A protein surface made of an exposed strand beside a short helix poses two chemical problems at once. The strand's backbone needs hydrogen-bond partners when water is displaced, while the surrounding mixture of aliphatic and hydroxyl-bearing side chains needs a complementary shape. The site considered here belongs to the UPF0125 protein DCG72_07230 from Gammaproteobacteria, and the binder is a nanobody, numbered sequentially along its chain. All structures and binding effects described are computed, not experimentally measured.

The target sequence is: MADLSAEVCFASPQSQALMPITVTQGTSIRTAVMASLLPSMFPDYDFSCLPCGVFGQVVDDARQVQAGDRIEVYRPLINDPKARRRNRAGR

The starting nanobody is: EVQLVESGGGLVQPGGSLRLSCAASGFTFRIYPMSWVRQAPGKGLEWIGRIDPADRTRYNPSLKSLVTISRDNSKNTLYLQMNSLRAEDTATYYCARTTLVITPDGGEPSDKMDYWGQGTTVTVSS

Predicted starting complex, target first:
């Protein structure tokens, strides 16, 4: 059936992005974030581990994207090393 | 509604340069990736490149040395600068609004061009 229209957004102290995306049904929140332009636009952050929300509420990574979602990727702390571009696999 | 209007085409001599414009209206221009595509007479569509909202560009490798894509979000305008033009660059040039299509497997997104302008024609000839 249908591709779903949604948006992703992220804000750092210096810049912010809001972008439309198209997702096919069954796409999770985390998959949509990782495949979007956000990781390339903010290379200092590890988008695989940042919390995500919809409508101001933190959601599970496996939640499926729904039409009209604005997927908000949050910074947990301004200086959190795990939220920045660092070894998220524990290496 | 969504409108994309290309301009700046015309006749240019080999080795010359030309800048095309695409005026956008009916949507929030600054948040969309935008693309240029061309079609030479009797040929299929050829992707030229894309510019994302943060002004990062990606180009068709065969055209990378000849073209530069830019945008001015304050004027809702997309640009294509072309240099060292050759006869084979004769084509109709289209701008297109683009979105990334993301699938559940998380593979590389594909570009979907959901609105197109009517095109502007560039002829490279002596």
């Amino acid at each position: 059936m249908a591709d779903l229209s949604a948006e992703v957004c992220f804000a750092s102290p210096q810049s912010q992005a809001l972008m439309p995306i198209t997702v096919t049904q069954g796409t999770s929140i985390r998959t949509a974030v990782m495949a979007s332009l956000l990781p390339s636009m903010f290379p200092d952050y590890d988008f695989s581990c940042l919390p995500c929300g919809v409508f101001g509420q933190v959601v599970d990574d496996a939640r499926q994207v729904q039409a009209g979602d604005r997927i908000e990727v949050y910074r947990p702390l301004i200086n959190d090393p795990k939220a920045r571009r660092r070894n998220r696999a524990g290496r | 509604e969504v409108q994309l209007v290309e301009s700046g085409g015309g006749l240019v001599q080999p080795g010359g340069s030309l800048r095309l414009s695409c005026a956008a209206s009916g949507f929030t221009f600054r948040i969309y990736p935008m693309s240029w595509v061309r079609q030479a007479p009797g040929k299929g569509l050829e992707w030229i490149g894309r510019i994302d909202p943060a002004d990062r560009t990606r180009y068709n490798p065969s055209l990378k040395s000849l073209v530069t894509i830019s945008r001015d979000n304050s004027k809702n305008t997309l640009y294509l600068q072309m240099n060292s033009l050759r006869a084979e660059d004769t084509a109709t040039y289209y701008c297109a609004r683009t979105t990334l299509v993301i699938t559940p497997d998380g593979g590389e997104p594909s570009d979907k061009m959901d609105y197109w302008g009517q095109g502007t024609t560039v002829t490279v000839s002596s």

In the starting model, Leu100 and Ile102 of the binder's CDR3 pair their backbones with the target strand at Thr22 and Thr24. Leu100 rests against target Leu37, and Ile102 sits among target Ile21, Ala32, Ala35 and Ser36. CDR1 meets target Leu18 and Pro20, while CDR2 meets target Met19, Leu37 and Met41. Each variant is made from, and compared with, the best design so far, called the parent sequence.

In comparison to the parent sequence, the binder carrying T103K shows a predicted loss of affinity. Thr103 in CDR3 only grazes target Thr24, Thr27 and Thr31, and the longer, positively charged lysine does the same. The contacts do not explain the loss, and threonine is kept.

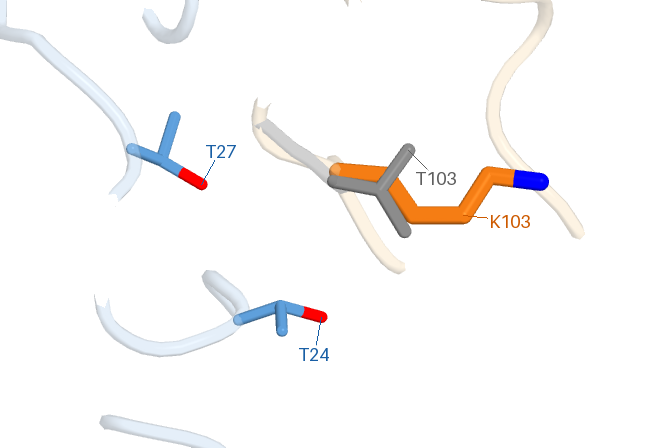
T103K beside target Thr24 and Thr27, with the old side chain in gray, the new one in orange and target residues in blue. The close-ups each come from a single predicted structure, whose polar contacts are dashed; some don't hold up in repeat predictions, and the text doesn't count them.

I102L is predicted to disfavor complex formation strongly. The binder's Ile102 fits between the target's strand and helix while its backbone bonds to target Thr22 and Thr24; with leucine, the nanobody cannot be placed reliably. Because the two residues are isomers, this suggests that hydrophobicity is insufficient here and that the position of the branch matters. Isoleucine stays.

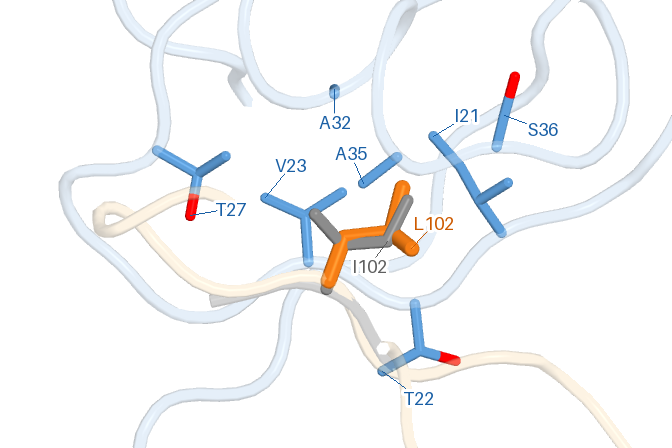
I102L among target Ile21, Thr22, Ala32, Ala35 and Ser36.

By the model's reckoning, the Y32M+T99F+L100W variant is a much weaker binder than the parent sequence. Binder Tyr32 originally lies against target Pro20, binder Thr99 hydrogen-bonds to target Thr22, and binder Leu100 touches target Leu37. No dependable complex emerges for the variant, which is discarded. Two adjacent aromatic rings may crowd the paired strands, although their effect cannot be separated from the CDR1 change.

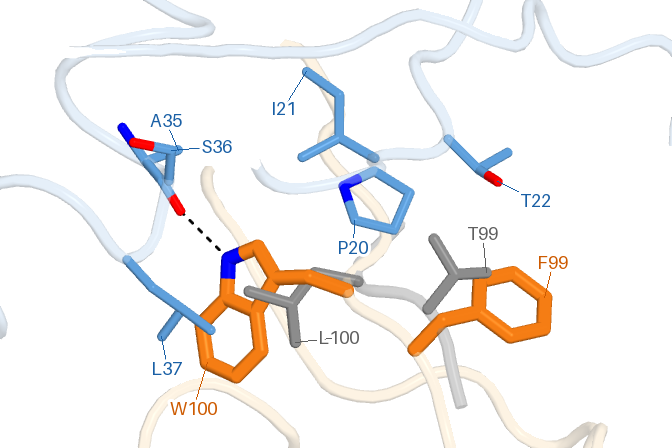
T99F and L100W near target Pro20, Ile21, Thr22 and Leu37.

Following T99V+L100I+V101Q, the target is expected to be bound about as well as by the parent sequence. In CDR3, Val99 trades the hydrogen bond to target Thr22 for packing against Ile21 and Thr22, Ile100 preserves leucine's contacts, and Gln101 leaves target Thr22 to hydrogen-bond with Asp3. Binder Arg56 gains a bond to the backbone of target Ser40, while binder Pro109 loses target Ala35. These exchanges may cancel, and the parent sequence stands.

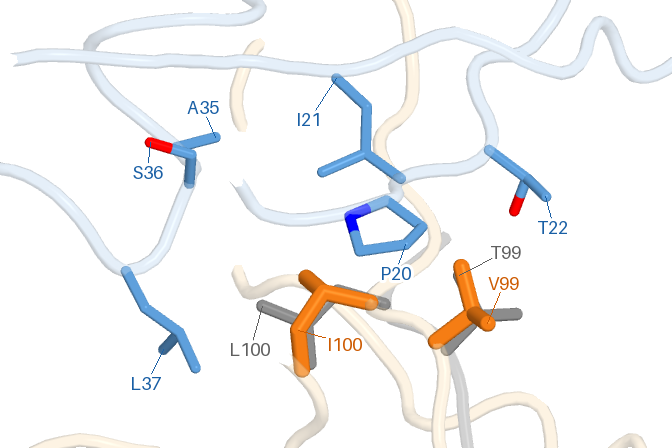
T99V and L100I near target Pro20, Ile21, Thr22 and Leu37.

The L100K variant's computed affinity for the target decreases. Binder Lys100 maintains the backbone bond to target Thr22 but gives up leucine's contact with target Leu37, and binder Ile102 loses target Ser36. Backbone pairing apparently needs support from side-chain packing, which a flexible, charged residue supplies poorly. Leucine is retained.

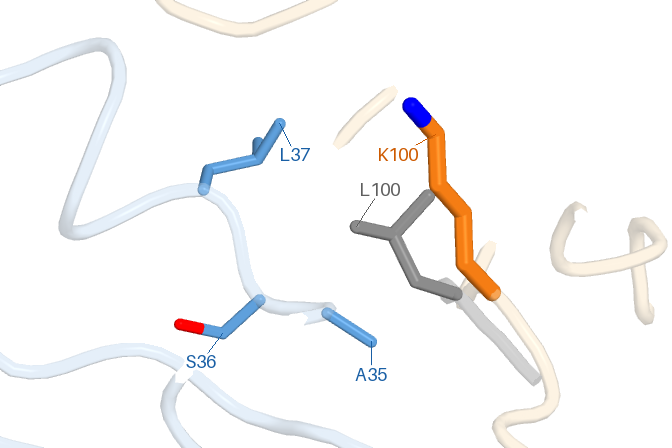
L100K beside target Ala35, Ser36 and Leu37.

Relative to the parent sequence, the binder carrying Y32W+T103V+P104E shows lower modelled affinity. Binder Trp32 still meets target Pro20, and Val103 makes firmer contact with target Thr24. Where binder Pro104 lies along target Thr24, Gly26 and Thr27, glutamate keeps only Thr27 and adds hydrogen bonds to target Ser28 and Thr31. Those bonds may not repay the desolvation of a carboxylate and the loss of proline's rigidity, but no substitution is isolated, and none is kept.

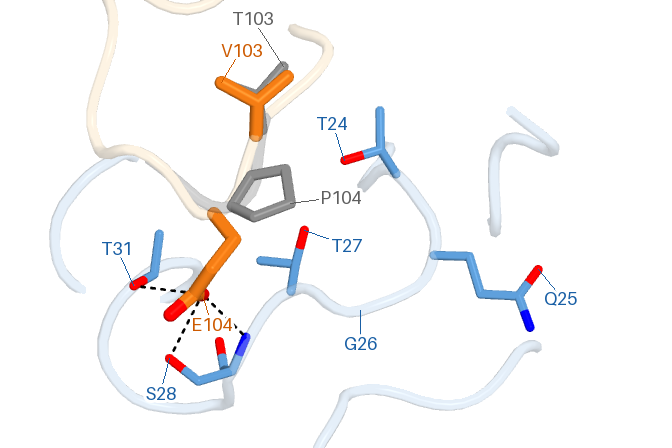
T103V and P104E near target Thr24, Gly26, Thr27, Ser28 and Thr31.

I31V+D52M+T99W is expected to disfavor complex formation severely. The original binder residues engage separate patches of the target: Ile31 at Leu18 and Pro20, Asp52 at Leu37, and Thr99 at Thr22. The variant has no trustworthy binding geometry and is dropped. Tryptophan may be too bulky beside the strand, but with all three loops altered the cause remains open.

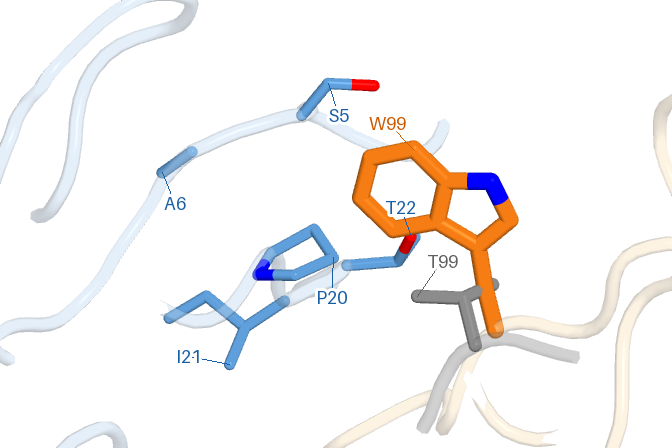
T99W near target Ser5, Ala6, Pro20, Ile21 and Thr22.

The model rates the I31F+L100F+P104E variant a weaker binder than the parent sequence. Binder Phe31 keeps target Leu18 but exchanges Pro20 for Met19. Binder Phe100 touches target Leu37 without leucine's backbone bond to Thr22, and binder Asp52 loses its own contact with Leu37. In place of proline, Glu104 stays against target Gly26 and Thr27 and bonds through its backbone to Thr24 and Thr27. Disturbed strand pairing plausibly outweighs these additions, and the variant is set aside.

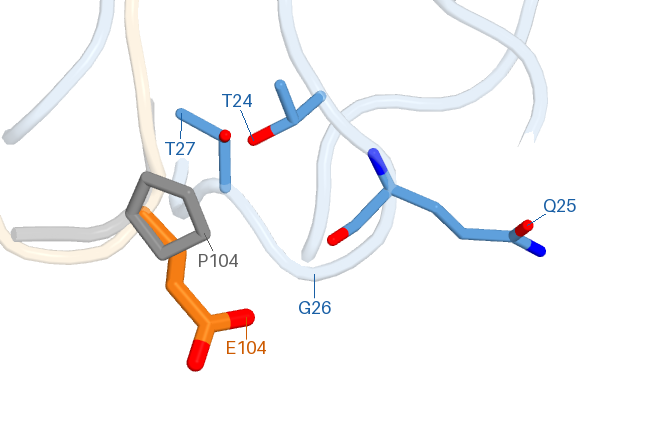
P104E beside target Thr24, Gln25, Gly26 and Thr27.

Following I102T+P104T+G107M, the target is predicted to be bound far worse than by the parent sequence. In CDR3, a smaller, polar residue replaces the well-enclosed Ile102, the proline beside target Gly26 disappears, and a glycine that skims target Ala35 acquires a long side chain. The model finds no convincing arrangement, and nothing is adopted. Threonine branches as isoleucine does, so lost nonpolar surface is one possible cause.

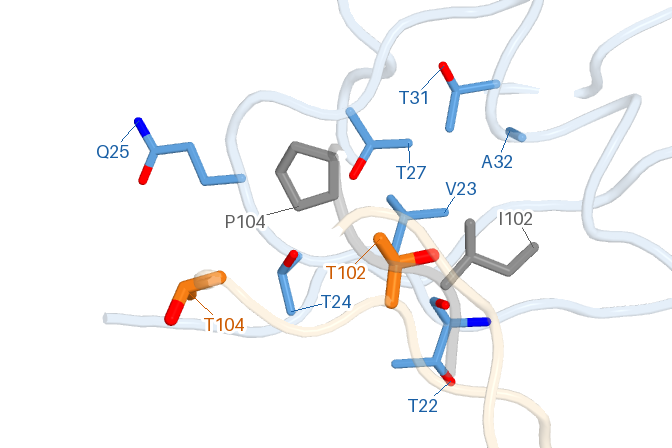
I102T and P104T, superimposed on the parent sequence's pose, near target Thr22, Thr24, Thr27 and Ala32.

The Y32P+T99S+G106Y variant's predicted affinity falls sharply. The binder loses the aromatic ring facing target Pro20, the methyl group of the threonine bonded to target Thr22, and a glycine at the edge of target Thr31. The new contacts cannot be assigned with confidence. Introducing proline and removing glycine both restrict the backbone and could reshape the loops. The parent sequence is unchanged.

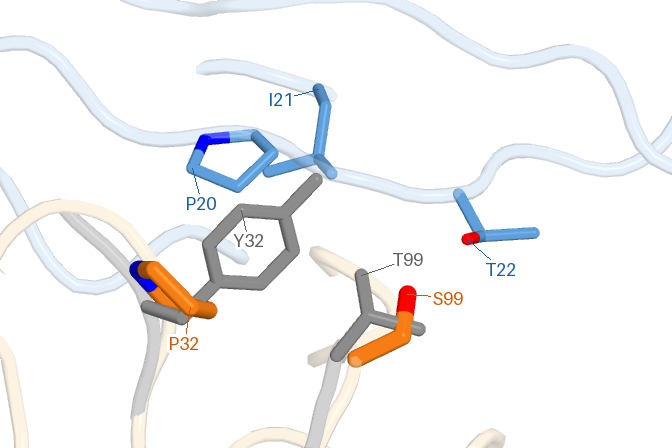
Y32P and T99S, superimposed on the parent sequence's pose, near target Pro20, Ile21 and Thr22.

In comparison to the parent sequence, the binder carrying R30S+A54G+T103R shows a predicted gain in affinity. Binder position 30 has no persistent target contact before or after, Gly54 gives up alanine's contact with target Met41, and Arg103 brushes target Thr24, Thr27 and Thr31 as lightly as threonine does. The contacts offer no explanation for the gain. All three substitutions enter the new parent sequence.

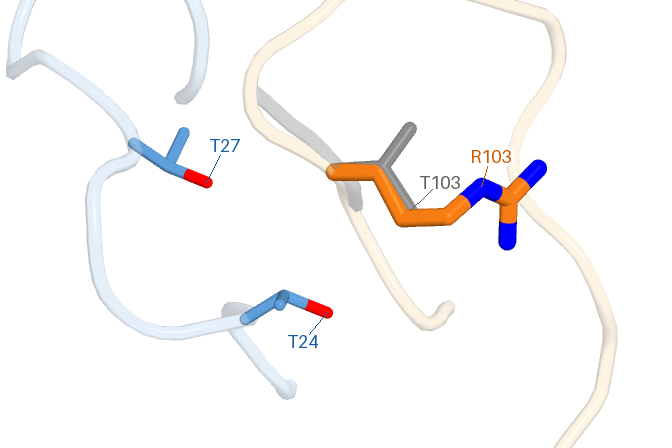
T103R beside target Thr24 and Thr27.

I31F is predicted to leave complex formation essentially unaffected. In CDR1, isoleucine touches target Leu18 and Pro20, whereas phenylalanine touches only Leu18. The broader ring may compensate for the missing contact, suggesting some latitude in hydrophobic shape here. The parent sequence keeps Ile31.

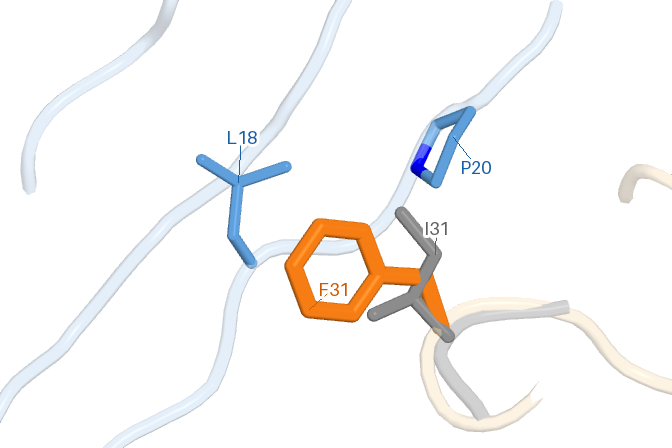
I31F beside target Leu18 and Pro20.

By the model's reckoning, the V101N variant is a far weaker binder than the parent sequence. Binder Val101 lies against target Thr22, while asparagine makes only glancing contact with target Asp3, Thr22 and Thr24. The short amide seems to surrender packing without securing a hydrogen bond in return, and asparagine is also less suited to an extended strand. The substitution is rejected.

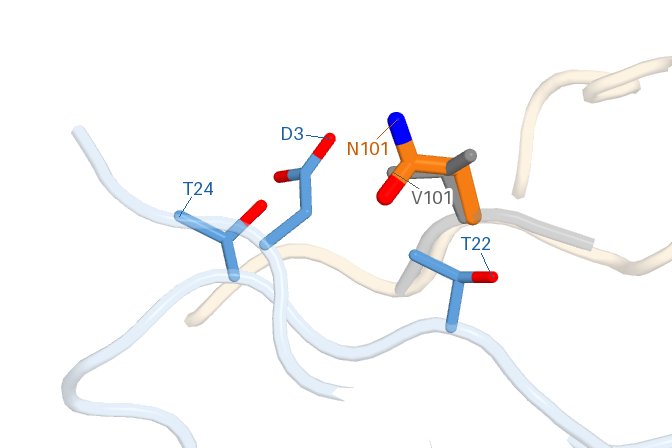
V101N near target Asp3, Thr22 and Thr24.

Following D52V+V101S+I102M, the target is expected to be bound much less well than by the parent sequence. These substitutions replace the binder side chains that meet target Leu37, Thr22 and the cleft between Ile21 and Ala35, respectively, and no reliable complex results. Positions 101 and 102 have each proved sensitive alone, so either could contribute. None of the changes is carried forward.

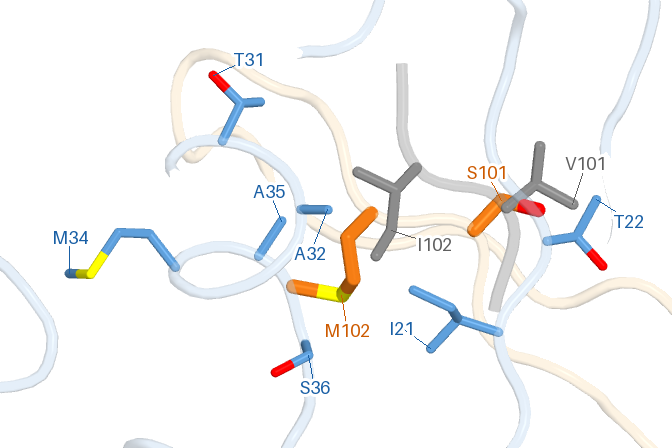
V101S and I102M, superimposed on the parent sequence's pose, near target Ile21, Thr22, Ala32 and Ala35.

The T99V+V101Q+R103T variant's computed affinity increases. Binder Val99 replaces threonine's hydrogen bond with packing against target Ile21 and Thr22, and Gln101 exchanges contact with target Thr22 for a hydrogen bond to Asp3. The restored Thr103 remains peripheral, while binder Leu100 gains a further bond from its backbone to target Thr22. Glutamine's extra methylene may provide the reach that asparagine lacks. T99V+V101Q brought no gain alongside L100I and without R30S+A54G, so context appears to matter. This variant becomes the parent sequence.

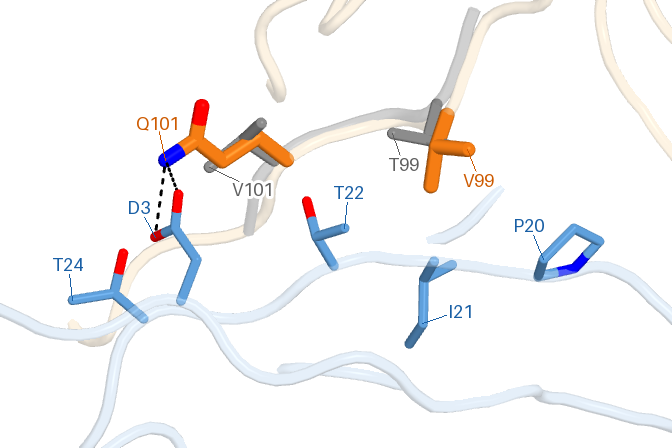
T99V and V101Q near target Asp3, Pro20, Ile21 and Thr22.

Compared with the parent sequence, the binder carrying I31V+Y32Q+Q101D shows a large predicted loss of affinity. The substitutions reduce the nonpolar CDR1 surface facing target Leu18 and Pro20, and put a carboxylate where glutamine bonds to target Asp3. Charge repulsion and poorer packing are reasonable inferences, although the model yields no dependable structure in which to check them. The variant is discarded.

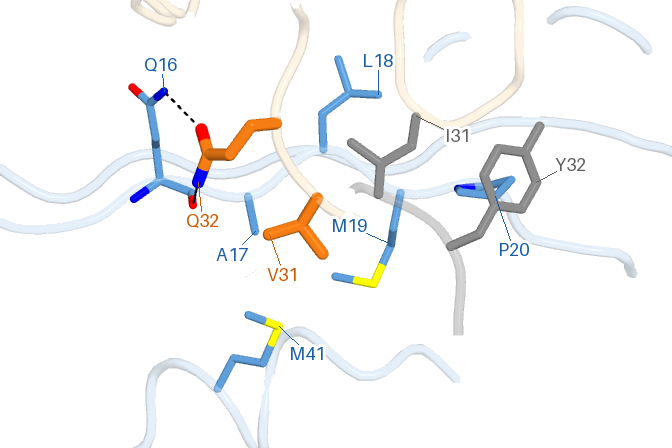
I31V and Y32Q near target Leu18, Met19 and Pro20.

P33L is predicted to favor complex formation. Pro33 in CDR1 scarcely reaches target Leu37, whereas leucine settles against it. Binder Arg56 also gains packing and a hydrogen bond to the backbone at target Ser40, and binder Lys112 meets target Thr22, although Leu100 loses its additional bond to that residue. The longer aliphatic side chain probably covers Leu37 more fully, and removing proline may let the loop adjust. Leu33 joins the parent sequence.

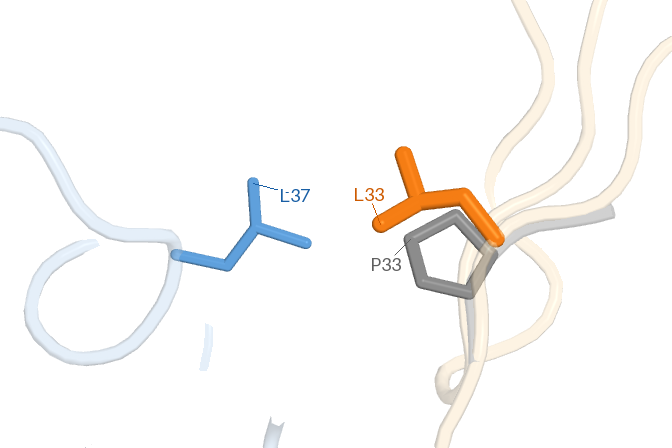
P33L beside target Leu37.

The model judges the V99I+L100T+G106N variant a much weaker binder than the parent sequence. Binder Val99 now lies against target Pro20, and isoleucine shifts this contact to Ile21. Binder Thr100 preserves backbone pairing but loses target Leu37, and Asn106 lacks glycine's faint contact with target Thr31. Elsewhere, binder Arg56 and Ile102 gain target Met41 and Val23, while binder Pro104 and Lys112 lose target Gly26 and Thr22. The parallel with L100K points to lost Leu37 packing as a contributor. The parent sequence stands.

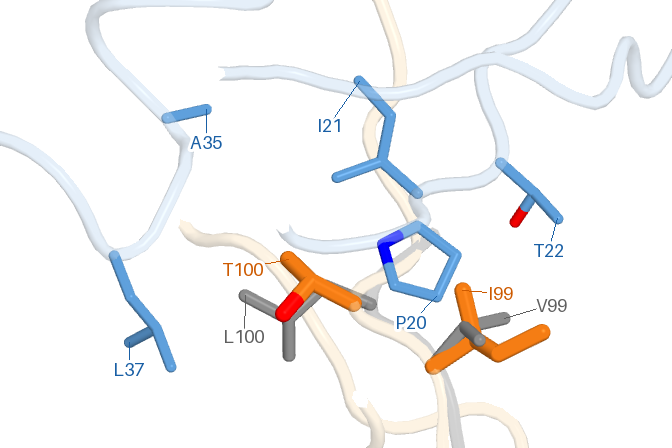
V99I and L100T near target Pro20, Ile21, Thr22 and Leu37.

Following D52W+L100Q+P109T, the target is predicted to be bound far worse than by the parent sequence. Binder Trp52 and Thr109 retain their predecessors' contacts with target Leu37 and Ala35. Binder Gln100 keeps leucine's contacts, touches target Ser36 and bonds to the backbone of target Ala35 and Leu37, while binder Arg56 loses its packing against target Ser40. These contacts do not readily explain so large a loss, though burying an amide or accommodating tryptophan could be costly. The variant is not adopted.

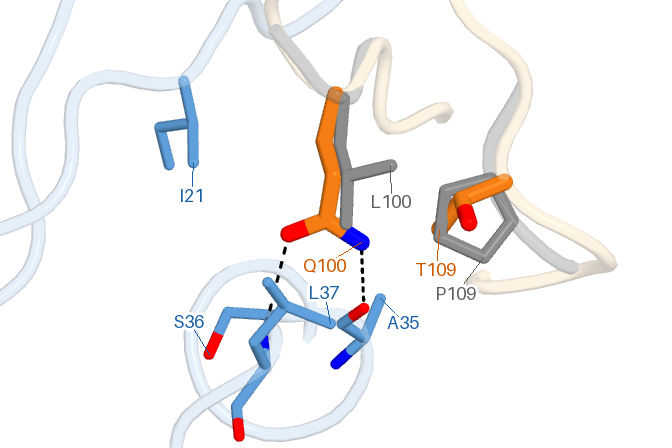
L100Q and P109T near target Ile21, Ala35, Ser36 and Leu37.

The best design overall carries R30S+P33L+A54G+T99V+V101Q. It has a confidently modelled interface and is predicted to bind far better than the starting nanobody.

Its sequence is: EVQLVESGGGLVQPGGSLRLSCAASGFTFSIYLMSWVRQAPGKGLEWIGRIDPGDRTRYNPSLKSLVTISRDNSKNTLYLQMNSLRAEDTATYYCARTVLQITPDGGEPSDKMDYWGQGTTVTVSS

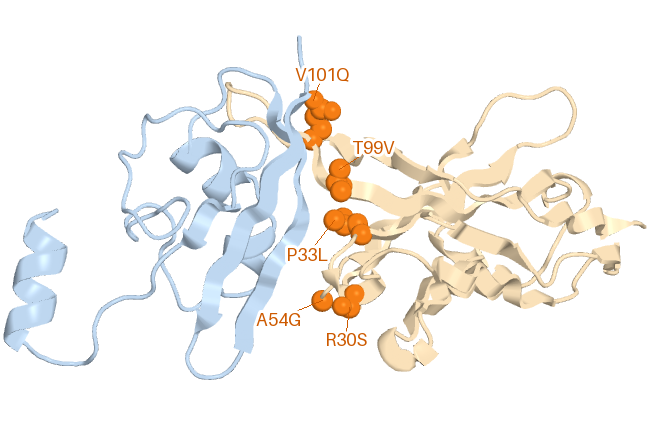
The whole final complex, with the target in pale blue, the binder in pale orange and side chains that differ from the start as orange spheres.

The predictions favor a binder whose CDR3 pairs with the target backbone at Thr22 and Thr24, with isoleucine at position 102 between strand and helix and leucine, or perhaps isoleucine, at position 100 against target Leu37. Leucine at binder position 33 extends that hydrophobic contact. Valine at 99 and glutamine at 101 are favored together in the final context, the former beside target Pro20 and the latter reaching target Asp3. Around this core, binder Ile31 and Tyr32 cover the target's Leu18 and Pro20 patch, Pro104 lies along the target loop at Gly26, Arg56 bonds to target Ser40, and Lys112 forms a salt bridge with target Asp3.

The clearest things to avoid in the binder, each tested alone, are leucine at 102, asparagine at 101 and lysine at 100 or 103. Aromatic residues at 99 or 100, other polar residues at 100 and carboxylates at 101 or 104 are also suspect, although they appear only in combinations. Extra hydrogen bonds do not by themselves improve predicted binding, which is best served by closely fitting aliphatic side chains around an intact strand pairing.